Scientist: The target is a DUF86 domain-containing protein from the Rhizobium/Agrobacterium group: MSRDLERLLDSLDQMRELALEVDGFLEGITADRFRRDRLTQRAVGMNLVLLGETVSEILKRFPDFAADHPDIAWRELLDLRHHIVAEFATIDPAALWTAATRTIPQLLSQLSMLRQIRAQGE

Our starting design is a 67-residue minibinder: DADDLEEELSKLFKKAAKLARQLFKLRKKMEKGPTDELKKEFKELEKEYDKVADKYGEVKKELKAKN

Here is the predicted structure of the unmutated complex.
Amino acid sequence: MSRDLERLLDSLDQMRELALEVDGFLEGITADRFRRDRLTQRAVGMNLVLLGETVSEILKRFPDFAADHPDIAWRELLDLRHHIVAEFATIDPAALWTAATRTIPQLLSQLSMLRQIRAQGE
Amino acid sequence: DADDLEEELSKLFKKAAKLARQLFKLRKKMEKGPTDELKKEFKELEKEYDKVADKYGEVKKELKAKN
């Protein structure tokens, strides 16, 4: 297996793990509780920044792969990172909630489909 | 230089993320059974998180001044 392929697969695995952690943070948490829960907002925000850092690396090192998978919200994830880094985990809780409850499950679905295709022989 | 500062920002962010996860877990533990020991540990980790956040802000300022 080439070093580049191994790095890409590691980056995709890291994206998946960070996204799964976000799901875990929100287990049993309503939108109303999240809005008032700065500790959970902080944990979610930090994972979104780390996720955006991984996205930035993929866009830099593997632009053809990113172009081949437009269903993954590369730009949205990168933009969230820039926003959160600029404010250091201080962004609108509604934006964090939307990312964590819509963008993250969509990402996990897309990463799961990618994994199934590879397991079938590709 | 700028490359060194970027690496330090990455390390500080990873440390902050680890602390945030630890604080989240401690709060879940305290919801099940609060103790004075857990409250003290939580306060200590909150202080550490704040130190890392302050350092992150300082390094980010320094990096921006170089760019």
């Amino acid at each position: 297996m080439s070093r580049d392929l191994e790095r890409l697969l590691d980056s995709l695995d890291q994206m998946r793990e960070l996204a799964l952690e976000v799901d875990g943070f929100l287990e049993g948490i309503t939108a109303d509780r999240f809005r008032r829960d700065r500790l959970t907002q902080r944990a979610v925000g930090m994972n979104l920044v780390l996720l955006g850092e991984t996205v930035s690396e993929i866009l830099k090192r593997f632009p053809d792969f990113a172009a081949d998978h437009p269903d993954i919200a590369w730009r949205e994830l990168l933009d969230l990172r820039h926003h959160i880094v600029a404010e250091f985990a201080t962004i609108d809780p509604a934006a964090l909630w939307t990312a964590a409850t819509r963008t993250i499950p969509q990402l996990l679905s897309q990463l799961s489909m990618l994994r199934q295709i590879r397991a079938q022989g590709e | 230089d700028a490359d060194d500062l970027e690496e330090e920002l990455s390390k500080l962010f990873k440390k902050a993320a680890k602390l945030a996860r630890q604080l989240f877990k401690l709060r879940k533990k305290m919801e099940k059974g609060p103790t004075d020991e857990l409250k003290k540990e939580f306060k200590e980790l909150e202080k550490e998180y704040d130190k890392v956040a302050d350092k992150y802000g300082e390094v980010k300022k320094e990096l921006k001044a170089k760019n």

How does it sit?

Colleague: Every structure and binding effect here is computed rather than measured. On the binder's first helix, Phe13 rests against target Met46, Val49, Val85 and Phe88, and Phe24 against target Phe25, Leu39 and Thr40. Binder Arg21 and Arg27 form salt bridges with target Glu21 and Asp37, respectively. The second helix covers target Leu39, Arg42 and Phe88.

Scientist: Would you expect L23R, F24Y and Y56W to destabilise the complex?

Colleague: Yes, it is likely destabilised. Binder Leu23 and Phe24 share target Leu39, while binder Tyr56 meets target Phe88. The mutant's pose is uncertain, but added charge and bulk may suit these greasy contacts poorly.

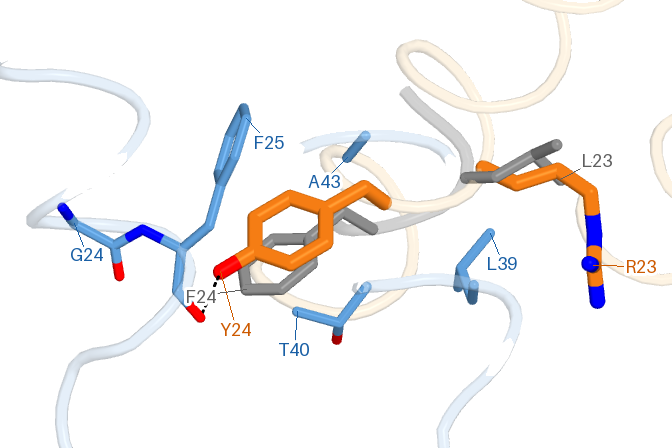
F24Y and L23R near target Phe25 and Leu39, with old side chains gray, new ones orange and target residues blue. Only one of the repeated predictions is pictured each time, with dashes for its possible hydrogen bonds; the text follows the consensus of the predictions, so the two can differ.

Scientist: How does binding shift, if at all, with K14Y and A16P?

Colleague: It is predicted to shift downward. Both original residues only graze the target, and the mutant cannot be placed reliably. Proline may disrupt the binder's first helix.

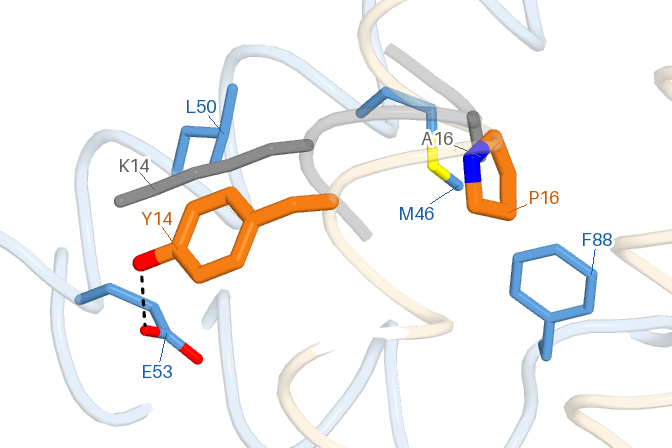
K14Y and A16P near target Met46, Leu50 and Phe88.

Scientist: Is the F13W, F42A, K60T mutant a downgrade from the current lead?

Colleague: Yes, a predicted downgrade, with no clear pose. Tryptophan may crowd the patch around target Met46, and alanine may forfeit binder Phe42's contact with target Leu39.

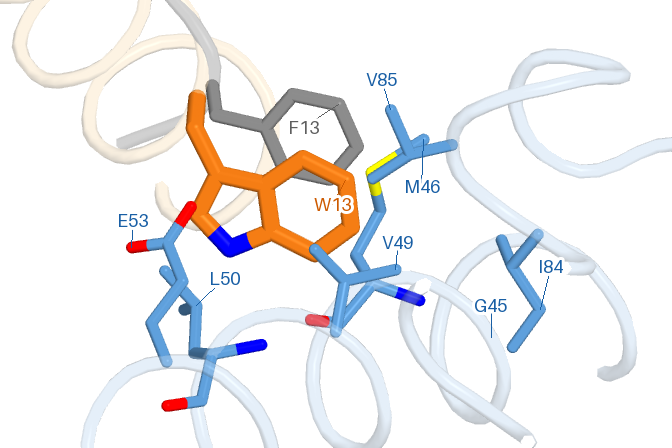
F13W, laid onto the earlier pose, near target Met46, Val49 and Val85.

Scientist: Would a mutant with S10Y, L23I and Y49D outcompete the current lead?

Colleague: No, it is expected to lose. Its contacts are unresolved, but aspartate lacks the ring that binder Tyr49 lays against target Arg42, and an opposite charge may not compensate.

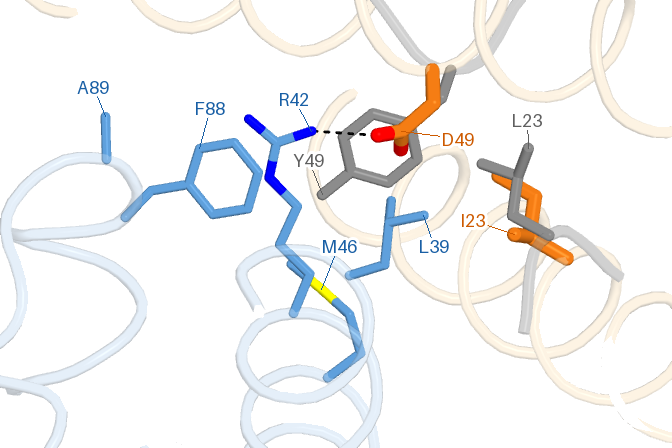
Y49D and L23I near target Leu39 and Arg42.

Scientist: Would F13Q, L23V and Y49K destabilise the complex?

Colleague: Yes, the predicted loss is large. No dependable pose emerges. The edits trim hydrophobic surface facing target Met46 and Leu39, and the lysine could repel target Arg42.

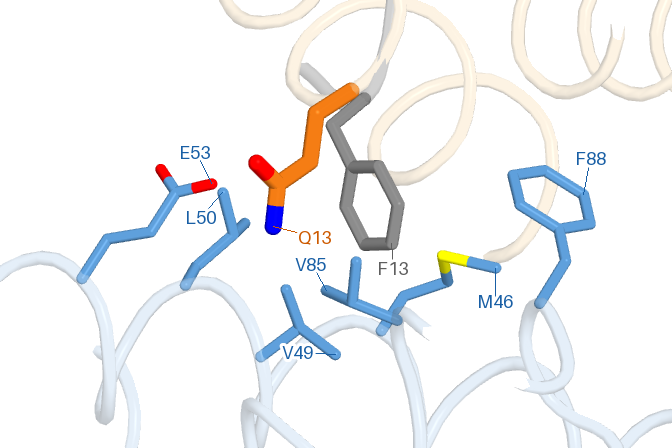
F13Q, laid onto the earlier pose, near target Met46, Val49 and Phe88.

Scientist: Which way, if any, does binding move with F13Y, R21W and K60Y?

Colleague: Downward, by prediction. The new rings' positions are unclear, but tryptophan cannot reproduce binder Arg21's salt bridge to target Glu21, which may contribute.

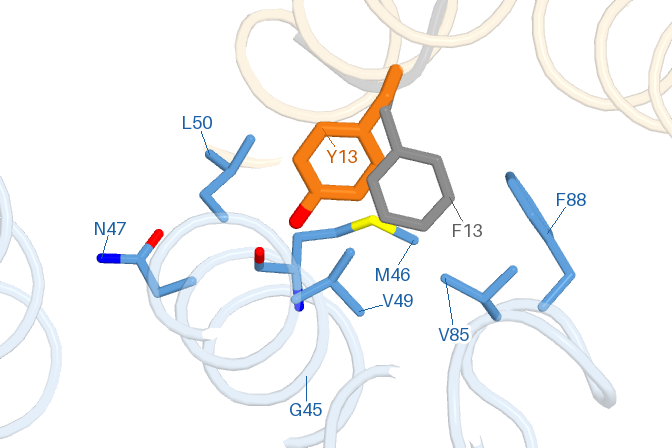
F13Y, laid onto the earlier pose, near target Met46, Val49 and Val85.

Scientist: Should we consider K28R with Y56F a downgrade?

Colleague: No, a predicted upgrade, and this becomes the current lead. Binder Lys28 has no lasting contact, whereas Arg28 hydrogen-bonds to the backbone of target Gly24. Binder Phe56 keeps the packing against target Phe88 without a hydroxyl. The new bond may explain the gain, though neither edit is tested alone.

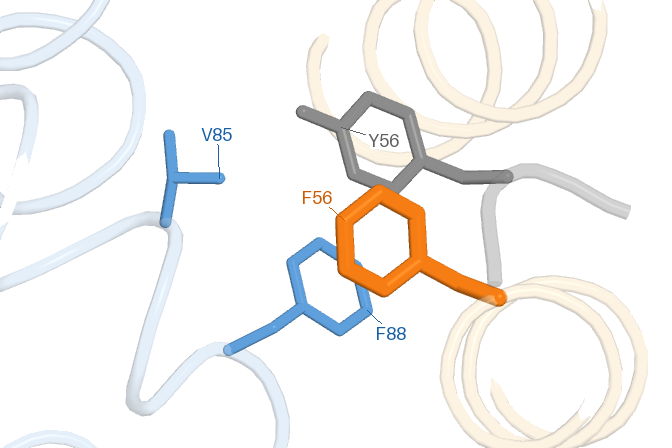
Y56F near target Val85 and Phe88.

Scientist: Would the A16I, F24E mutant beat the current lead to the target?

Colleague: No, it is expected to lose badly. Binder Phe24 nestles among target Phe25, Leu39, Thr40 and Ala43. Burying a charge there is probably costly, although the mutant's geometry is uncertain.

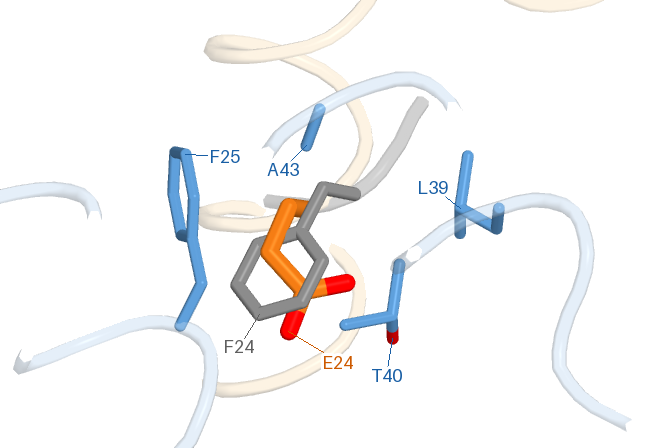
F24E near target Phe25, Leu39, Thr40 and Ala43.

Scientist: Do you expect F24Y, R27K and K60Q to destabilise the complex?

Colleague: Yes, that is the prediction. Binder Tyr24 gains a hydrogen bond to target Gly24's backbone but leaves target Leu39, Thr40 and Ala43. Binder Lys27 keeps the bridge to target Asp37 but loses arginine's hydrogen bond to target Thr40. Binder Gln60 trades one backbone partner for another, and binder Glu31 loses its bridge to target Arg33. The losses seem to outweigh the new contacts.

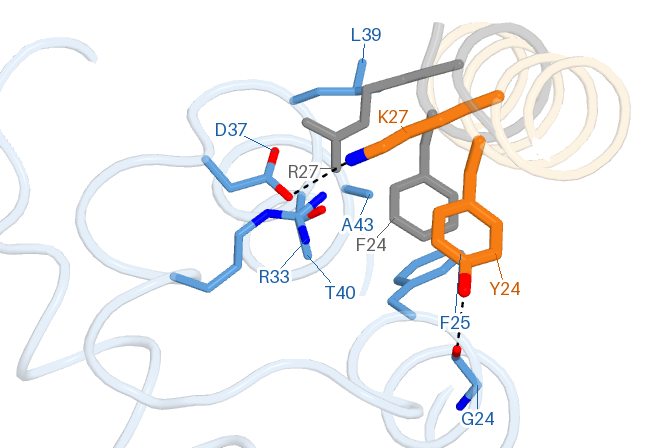
F24Y and R27K near target Gly24, Phe25, Asp37 and Thr40.

Scientist: How does binding respond to A16M, R21E and R27I?

Colleague: Predicted binding drops sharply. There is no trustworthy pose, but the edits remove the arginines pairing with target Glu21 and Asp37, and the new glutamate may repel the former.

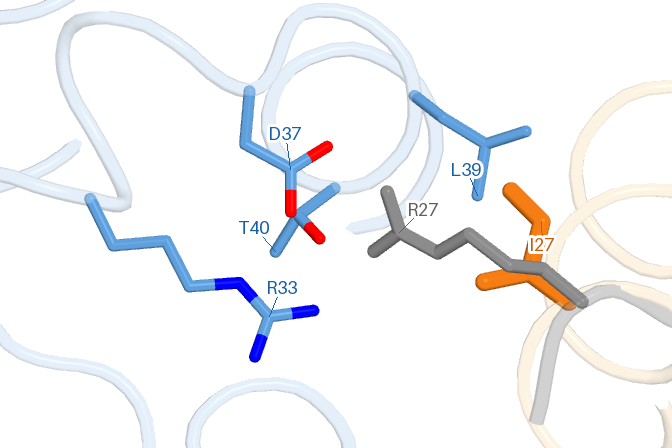
R27I, laid onto the earlier pose, near target Asp37, Leu39 and Thr40.

Scientist: Is A16V with R27F a step down from the current lead?

Colleague: Yes, a steep one by prediction. Its placement is unresolved, but phenylalanine cannot supply binder Arg27's polar bonds to target Asp37 and Thr40, a plausible cause.

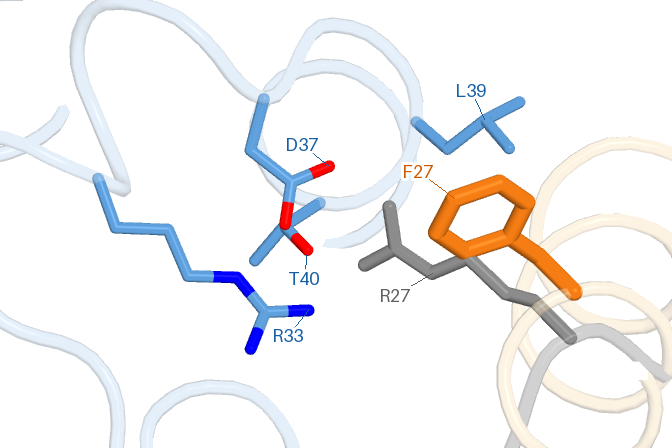
R27F near target Asp37, Leu39 and Thr40.

Scientist: Would a mutant carrying F13Y, R27W and E31D outcompete the current lead?

Colleague: No, it is expected to fall far behind. Without a clear pose, I can only infer that losing the bridge to target Asp37 hurts, and that the shorter binder Asp31 may struggle to reach target Arg33.

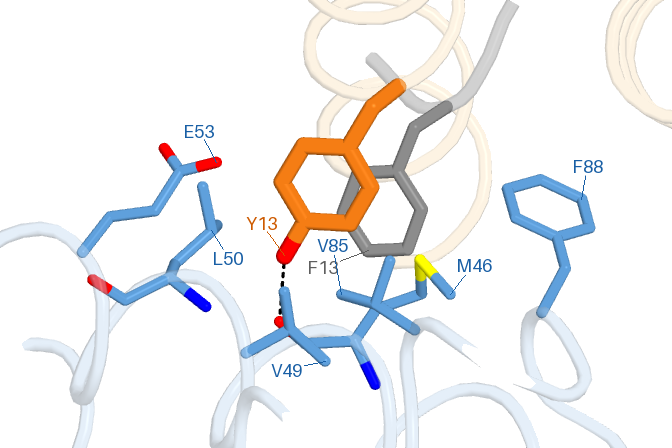
F13Y near target Met46, Val49 and Phe88.

Scientist: Would F13A, F24I and A53L make the complex less stable?

Colleague: No, it is predicted to be far more stable, and this becomes the current lead. Binder Ala13 keeps target Met46 and exchanges target Val49 and Phe88 for Leu50. Binder Leu53 spans target Arg42 and Phe88, while binder Ile24 retains target Phe25 and Leu39.

Elsewhere, binder Glu6, Ser10 and Lys14 engage target Arg81, Glu53 and Leu50, respectively, though binder Ala17 and Ala20 give up contacts. Shrinking one side chain while enlarging another may let the helices settle better, but no single edit can take the credit.

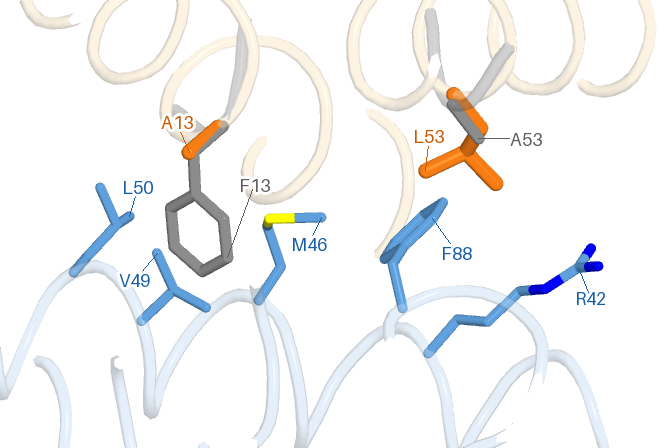
F13A and A53L near target Arg42, Met46, Leu50 and Phe88, with the old binder laid onto the new pose.

Scientist: Does binding shift with R27Y, R28A and Y49F?

Colleague: It is predicted to shift far downward. Binder Tyr27 only brushes target Arg33, abandoning target Asp37, Leu39 and Thr40. Binder Ala28 loses the bonds to the backbone of target Gly24 and Phe25. Binder Phe49 packs much as tyrosine does, so the missing arginines are the likelier cause.

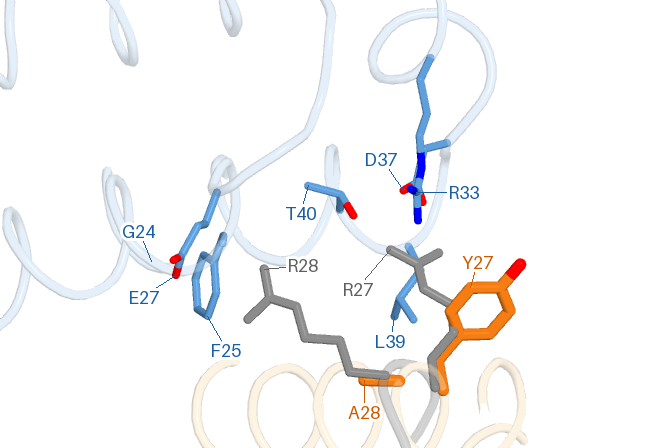
R27Y and R28A near target Gly24, Phe25, Arg33 and Asp37.

Scientist: Should the L23S, R27M, Y49L mutant count as a downgrade?

Colleague: Yes, a predicted downgrade. Binder Ser23 and Met27 still touch target Leu39, but the polar bonds to target Asp37 and Thr40 vanish. Binder Leu49 scarcely reaches target Leu39 and Arg42, where tyrosine packs. Either loss could matter.

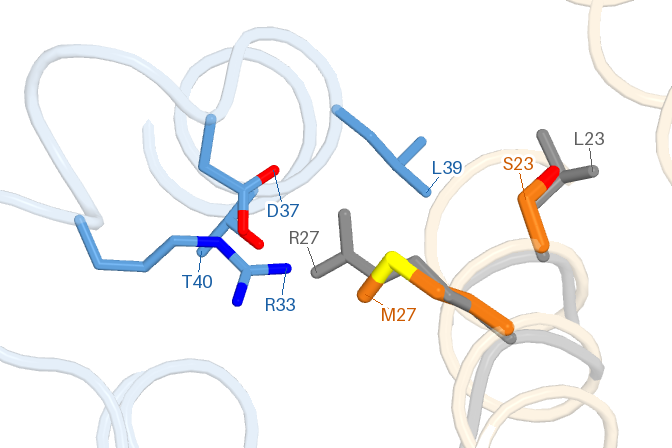
R27M and L23S near target Asp37, Leu39 and Thr40.

Scientist: Would M30I with Y49F outcompete the current lead?

Colleague: Plausibly not; they are modelled as evenly matched, so the current lead stays. Binder position 30 has no persistent contact either way. Binder Phe49 loses target Leu39 but keeps Arg42, suggesting the hydroxyl matters little.

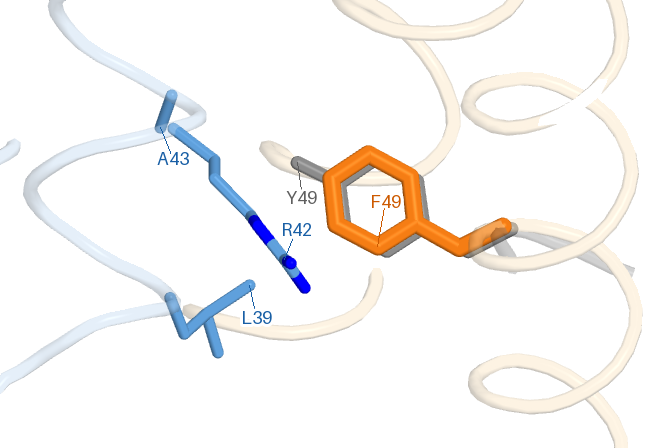
Y49F near target Leu39, Arg42 and Ala43.

Scientist: Which design is best overall?

Colleague: The one carrying F13A, F24I, K28R, A53L and Y56F, predicted to bind far better than the start, with a confidently modelled interface: DADDLEEELSKLAKKAAKLARQLIKLRRKMEKGPTDELKKEFKELEKEYDKVLDKFGEVKKELKAKN

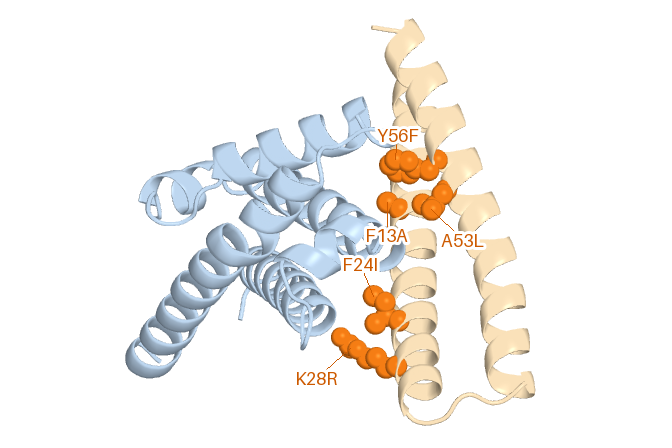
The final complex, with the target pale blue, the binder pale orange and side chains that differ from the start as orange spheres.

Scientist: What does this target want from a binder?

Colleague: The predictions favor a hydrophobic core with polar anchors around it. On the binder, that means nonpolar Leu23 and Ile24 over the target's Phe25 and Leu39 patch, and small Ala13 combined with Leu53 and Phe56 around target Met46 and Phe88. An aromatic ring at binder position 49 suits target Arg42.

The favored anchors are binder Arg21 for target Glu21, binder Arg27 for target Asp37 and Thr40, and binder Arg28 for the target backbone. Binder Glu6 and Glu31 add salt bridges at the ends.

Every mutant replacing binder Arg27 fares worse in prediction, even with lysine. Charges at binder positions 23, 24 or 49, larger rings at 13 and proline within the first helix also look best avoided. Because the edits all come in groups, these preferences remain inferences.